# Substitutions in a minibinder against an LRAT domain-containing protein

Our target was the LRAT domain-containing protein from Tumebacillus algifaecis.

Target sequence: MELTPGDIIFVRGMDEHREARRWTRWLVSWLIAKLTSSPYTHAALYIGGGRIVECDVLMPVTIQWLNKYKHYDVIRVIGASQREREKAVSFCLSKIGAGYDYTAVLAIGLERLLRRPVRWPRGDPKRWFCSELVARAWGLAIEKEERVTPGDLKQILEELERGVG

Starting minibinder: MKKLKLTEKRKELIKEVIDEYLEEKGISKEDITKEEFVEVAKENSYYIQKEADEDSDEFDIDEFYYYPLGNMKELLKLFKKFYKEYIEE

A model of the two together, with the target as the first chain:
Amino acid sequence: MELTPGDIIFVRGMDEHREARRWTRWLVSWLIAKLTSSPYTHAALYIGGGRIVECDVLMPVTIQWLNKYKHYDVIRVIGASQREREKAVSFCLSKIGAGYDYTAVLAIGLERLLRRPVRWPRGDPKRWFCSELVARAWGLAIEKEERVTPGDLKQILEELERGVG
Amino acid sequence: MKKLKLTEKRKELIKEVIDEYLEEKGISKEDITKEEFVEVAKENSYYIQKEADEDSDEFDIDEFYYYPLGNMKELLKLFKKFYKEYIEE
Repeated sequence: MELTPGDIIFVRGMDEHREARRWTRWLVSWLIAKLTSSPYTHAALYIGGGRIVECDVLMPVTIQWLNKYKHYDVIRVIGASQREREKAVSFCLSKIGAGYDYTAVLAIGLERLLRRPVRWPRGDPKRWFCSELVARAWGLAIEKEERVTPGDLKQILEELERGVG
Repeated sequence: MKKLKLTEKRKELIKEVIDEYLEEKGISKEDITKEEFVEVAKENSYYIQKEADEDSDEFDIDEFYYYPLGNMKELLKLFKKFYKEYIEE
């Protein structure tokens, strides 16, 4: 599929780290995949020209080359206008330099492990985690303060596709 | 490199994105704060620049990326100034 700005990149972290022989990161990816019931452990937004906007551990929101990843799947938002794709790209670019939201990610992990809501620590509104950034760029969580994992986000997008169809 | 200006076209696009935000939030024009106005305009700055440049067939992401730190500060100043004009209309 030819990529277009606004497309969403879902990274399969276990495959990435296995191929790169980064076994500690592979184990972290396995844990994320198990806790979220999804092979997708990371998400990013395609902005054209072979580039993505993403954030991750030790990496604030920034532009990266898509080809840093070899194991990913692409979701195109069904029914989105060119205007909506431009606005999603604009949102992500406007957040360049924002820090990664470690406390939100830890809260998500605890919620999934304990199977109950975790109210503290609250996420910093000026910080982002990977799938949250993409969800907000597409307006999927504008009215919610819920934190969506990469697996959650992909499931939401797939459900919207079926609902349209 | 073009000098940053709030042309009439760019002002129209800012009003467009702000009006959409107001409708989405269900708040009136008088209730938007300066901070909200500037943040919404900032979030849409790439969109505004891309749509306002009708003569460009290709938008250079690299120029926008390397430009934001300096241009973003100047752009925010222009948005703050335009907020006052927007509210007084």

All the structures and effects that follow came from computation, and none from experiment.

## 1. Proline 68 to tyrosine

We began in the binder's third helix, changing proline 68 to tyrosine, and the predicted effect was positive. Neither residue kept a steady contact with the target, although binder Ile61 now rested against target Ile47. Proline tends to disrupt helices, so the benefit may have come through the binder's own shape. This design became our template, the best so far and the basis for further substitutions.

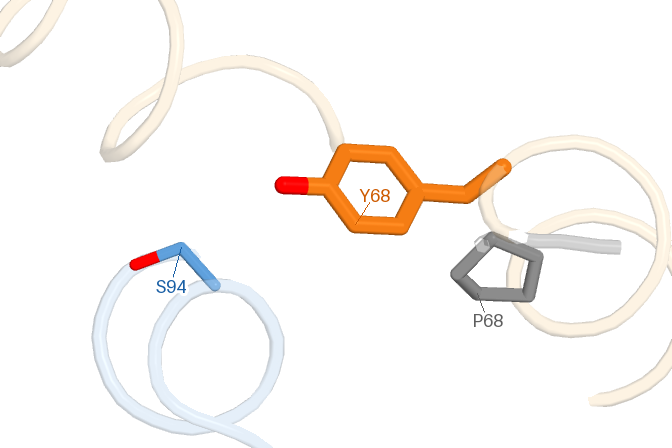
Proline 68 to tyrosine, with the old side chain in gray, the new one in orange and target Ser94 in blue. The close-ups each come from a single predicted structure, whose polar contacts are dashed; the text follows the consensus of the predictions, so the two can differ.

## 2. Glutamate 51 to tyrosine

In the second helix, glutamate 51 to tyrosine ranked lower than the template. The glutamate had sat near another negative charge, target Glu86, whereas tyrosine hydrogen-bonded to that residue and lay against it. But binder Tyr47 lost its own contact with Glu86 and a backbone hydrogen bond to target Ser90, which perhaps outweighed the local gain.

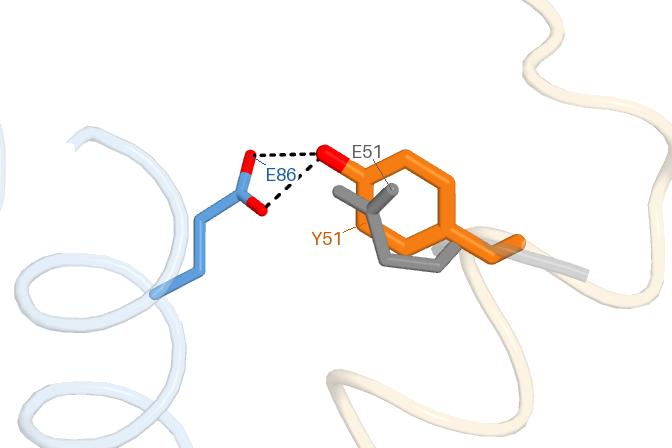
Glutamate 51 to tyrosine, with target Glu86.

## 3. Aspartate 62 to asparagine

Aspartate 62 to asparagine, in the third helix, was predicted to be neutral, so the template stayed. A salt bridge with target Arg51 became a hydrogen bond, suggesting that an uncharged polar partner was enough there.

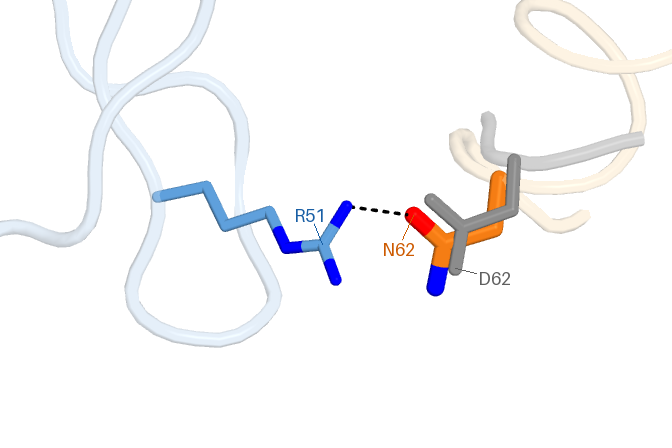
Aspartate 62 to asparagine, with target Arg51.

## 4. Arginine 10 to methionine

Changing arginine 10 to methionine, in the first helix, gave a better predicted binder. Neither side chain had a lasting contact with the target, yet the interface shifted. In a binder loop, Glu58 met target Gly49 and hydrogen-bonded to its backbone, while Phe59 settled against target Arg51. Meanwhile, binder Ser45, Lys50 and Ile61 lost contacts with target Ser90, Glu86 and Ile47, respectively.

The effect was presumably indirect, perhaps through altered packing within the binder. From here, the template carried both Met10 and Tyr68.

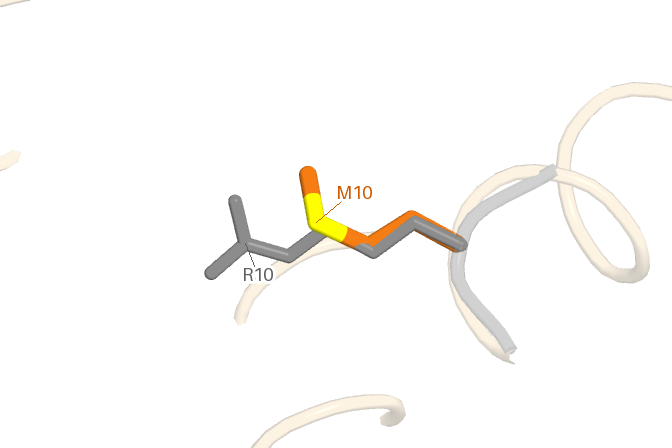
Arginine 10 to methionine, with no target residue near enough to be drawn.

## 5. Glutamate 20 to asparagine

Further along the first helix, glutamate 20 to asparagine was predicted to destabilize the complex. The glutamate had formed salt bridges with target Arg83 and Lys87, while asparagine only grazed Lys87. Arg83 also traded its hydrogen bond with binder Tyr47 for a salt bridge with binder Glu51. This step alone could not tell us which change, if any, was responsible.

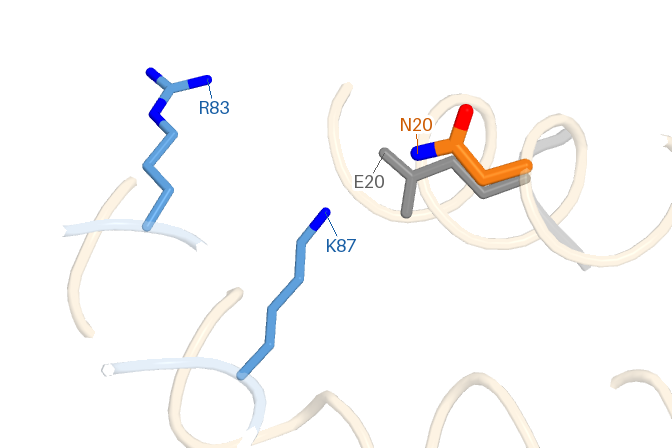
Glutamate 20 to asparagine, with target Arg83 and Lys87.

## 6. Glutamate 16 to tyrosine

One turn away, glutamate 16 to tyrosine had a negative predicted effect. The template's Glu16 only brushed target Arg83, and the new ring leaned against it. Other contacts appeared too, but the binder's loop loosened: Glu58 left target Gly49, and Phe59 left target Ile47. The bulky ring may have shifted how the binder sat.

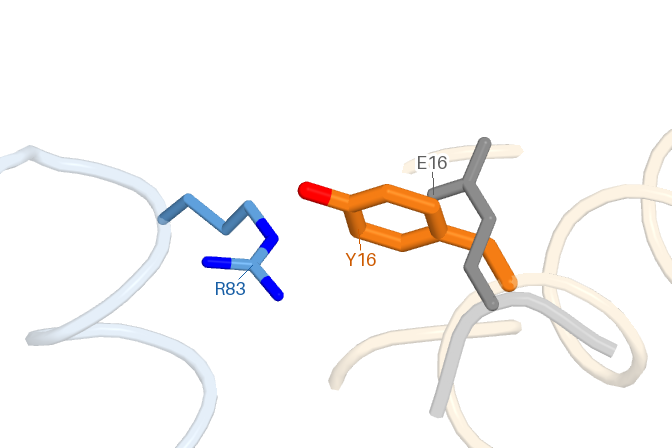
Glutamate 16 to tyrosine, with target Arg83.

## 7. Glutamate 16 to serine

Glutamate 16 to serine ranked about level with the template and was not kept. Serine replaced the glancing contact with a hydrogen bond to target Arg83. Apparently this position could do without its charge, and accepted a small polar group more readily than a ring.

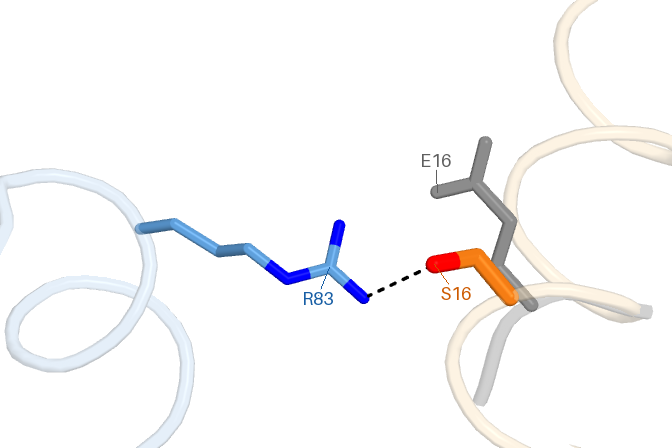
Glutamate 16 to serine, with target Arg83.

## 8. Tyrosine 46 to lysine

Back in the second helix, tyrosine 46 to lysine was predicted to be strongly deleterious. The tyrosine had covered Val89, Ser90 and Leu93 on a target helix, with a backbone hydrogen bond to Ser90. With lysine, the binder could not be placed reliably, so we had no new contacts to read. A flexible, charged chain was probably a poor match for that largely nonpolar patch.

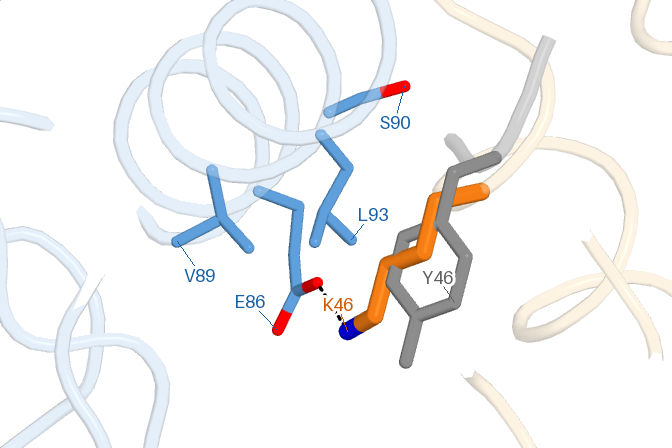
Tyrosine 46 to lysine, with target Glu86, Val89, Ser90 and Leu93.

## 9. Glutamate 43 to alanine

On the same helix, glutamate 43 to alanine ranked far lower. Backbone hydrogen bonds with target Ser90 and Phe91 survived, but the packing against target Phe91 and Lys95 disappeared, as did the salt bridge to Lys95. Glutamate may have mattered for both its length and its charge, which this step could not separate.

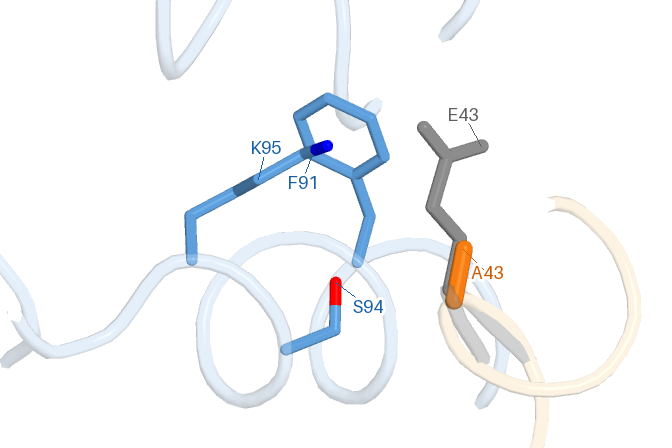
Glutamate 43 to alanine, with target Phe91, Ser94 and Lys95.

## 10. Tyrosine 46 to methionine

Tyrosine 46 to methionine made a much poorer predicted binder. Methionine still reached target Val89, Ser90 and Leu93, and even added Glu86, though the binder's loop lost contacts with target Gly49 and Ile47. Touching the same residues was evidently insufficient, and a flat, rigid ring may have seated the binder better.

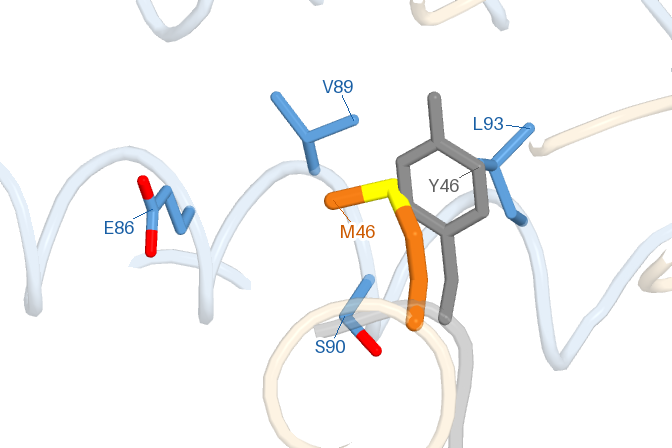
Tyrosine 46 to methionine, with target Glu86, Val89, Ser90 and Leu93.

## 11. Tyrosine 47 to glutamate

Next door, tyrosine 47 to glutamate was predicted to destabilize the complex severely. The ring had lain across target Arg83, Glu86 and Lys87, and the residue had hydrogen-bonded to Arg83 and, through backbone, to Ser90. No trustworthy arrangement emerged for the variant. Losing that broad surface and bringing a negative charge near Glu86 were both plausible causes.

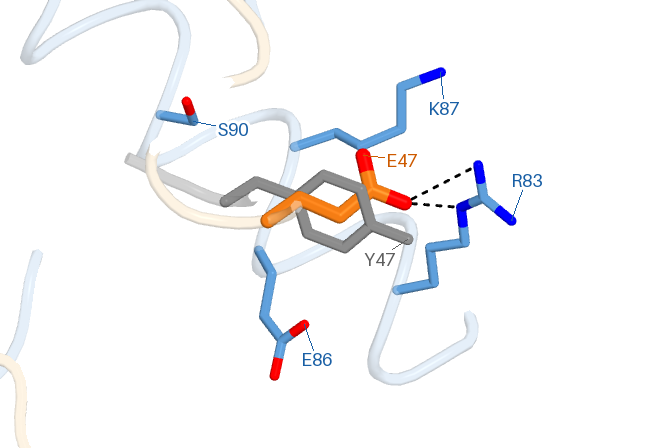
Tyrosine 47 to glutamate, with target Arg83, Glu86, Lys87 and Ser90.

## 12. Glutamate 20 to alanine

For glutamate 20 to alanine, the predicted effect was neutral, and the template stood. Both salt bridges, to target Arg83 and Lys87, vanished, but binder Glu51 picked up Arg83 and binder Glu16 picked up Lys87.

Recall that asparagine had lost the same bridges, and that both variants lost the hydrogen bond from binder Tyr47 to Arg83. Those losses alone therefore did not explain step 5. The new bridge from Glu16, seen only with alanine, may have made the difference.

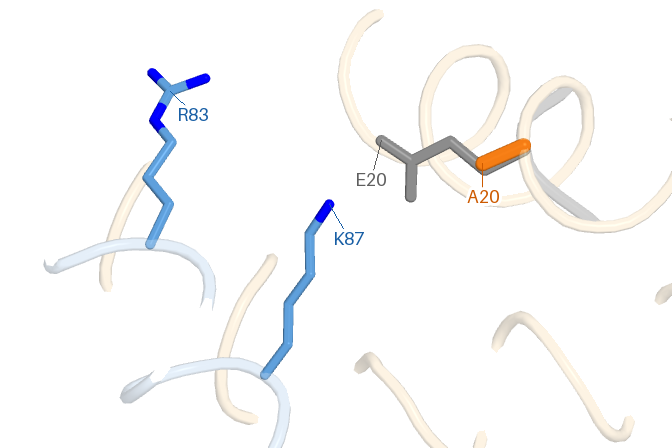
Glutamate 20 to alanine, with target Arg83 and Lys87.

## 13. Tyrosine 46 to leucine

Tyrosine 46 to leucine ranked far below the template. Leucine held on to target Ser90 but no longer covered Val89 or Leu93. Binder Tyr47 also lost its backbone hydrogen bond to Ser90, and binder Glu58 let go of target Gly49. Though hydrophobic, the branched side chain seemed too short to span the patch.

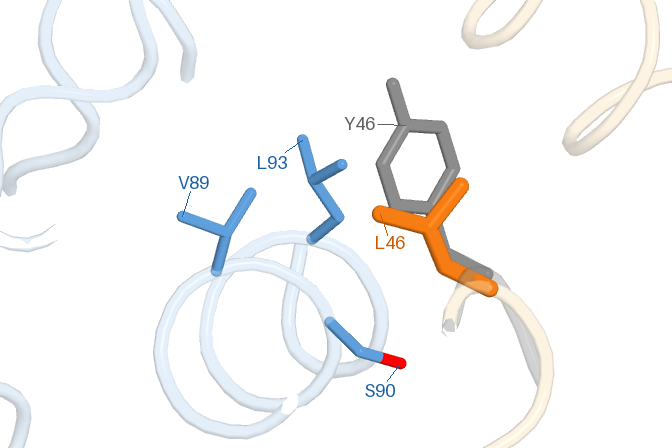
Tyrosine 46 to leucine, with target Val89, Ser90 and Leu93.

## 14. Tyrosine 46 to phenylalanine

Tyrosine 46 to phenylalanine was predicted to be deleterious, though less so than the other substitutions there. Phenylalanine preserved the contacts with target Val89, Ser90 and Leu93, while the binder's loop lost those with target Gly48 and Gly49. The ring thus appeared to supply much of what was needed. The hydroxyl seemed to matter too, but the local contacts did not show why.

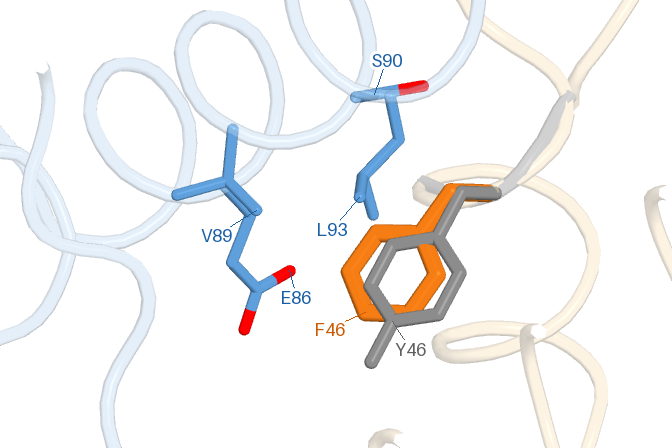
Tyrosine 46 to phenylalanine, with target Glu86, Val89, Ser90 and Leu93.

## 15. Glutamate 58 to aspartate

In the loop itself, glutamate 58 to aspartate left the ranking essentially unchanged and was not adopted. The shorter residue stopped pressing against target Gly49 but kept the hydrogen bond to its backbone, so that bit of packing looked dispensable.

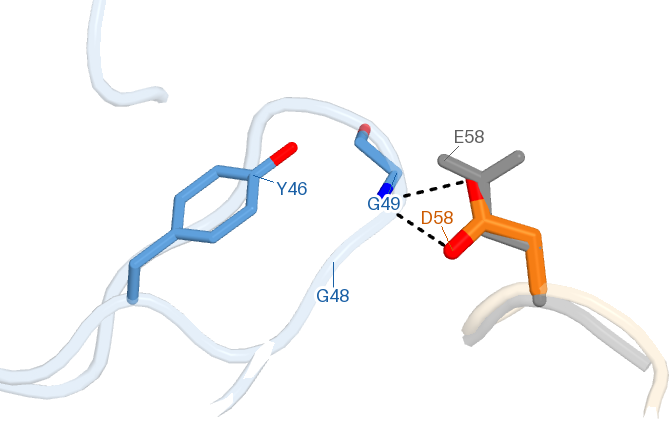
Glutamate 58 to aspartate, with the target's own Tyr46, Gly48 and Gly49.

## 16. Asparagine 44 to serine

Asparagine 44 to serine, in the second helix, had a strongly negative predicted effect. Asparagine had only skimmed target Lys87 and Ser90, and serine actually gained a backbone hydrogen bond to Ser90. Elsewhere, some contacts formed while the binder's loop lost those with target Gly49 and Ile47. That hinted at a shifted fit, but left the size of the penalty unexplained.

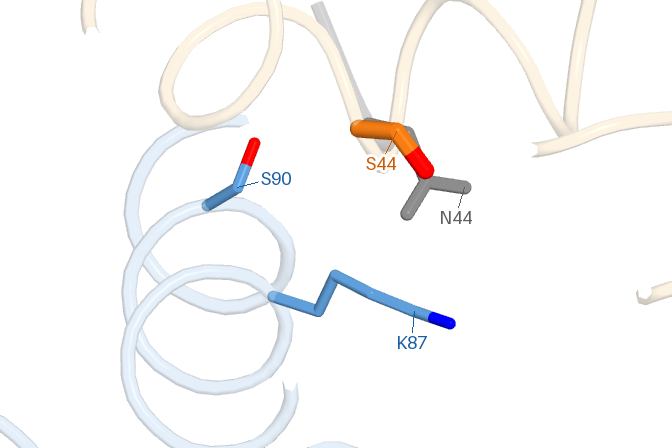
Asparagine 44 to serine, with target Lys87 and Ser90.

## What the predictions favored

The best design was the template from step 4, combining proline 68 to tyrosine with arginine 10 to methionine. It ranked far higher than the start, and its interface was predicted with confidence.

Final sequence: MKKLKLTEKMKELIKEVIDEYLEEKGISKEDITKEEFVEVAKENSYYIQKEADEDSDEFDIDEFYYYYLGNMKELLKLFKKFYKEYIEE

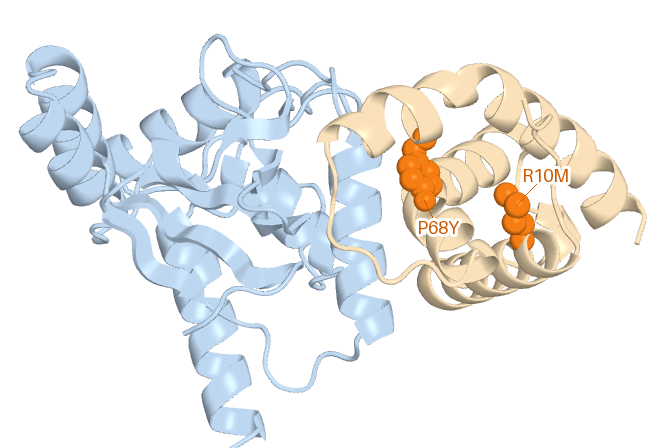
The whole final complex, with the target in pale blue, the binder in pale orange and the side chains of binder Met10 and Tyr68 as orange spheres.

So what did this target want? Both gains came from positions without steady target contact, while the predictions favored preserving the binder's second helix. That meant tyrosine at 46 over target Val89, Ser90 and Leu93, tyrosine at 47 across target Arg83, Glu86 and Lys87, and a long acidic side chain at 43 against target Phe91 and Lys95. Asparagine was preferred at 44 despite its light contacts. Alongside, binder Phe59, Ile61, Phe64 and Tyr65 gathered around target Ile63, although none was tested by substitution.

The predictions allowed more freedom at the binder's other charged positions, tolerating serine at 16, alanine at 20, aspartate at 58 and asparagine at 62, each on its own. They disfavored tyrosine at 16 or 51 and asparagine at 20. Most strongly, they argued against shortening the side chain at 43 or 44, or giving up the aromatic ring at 46 or 47.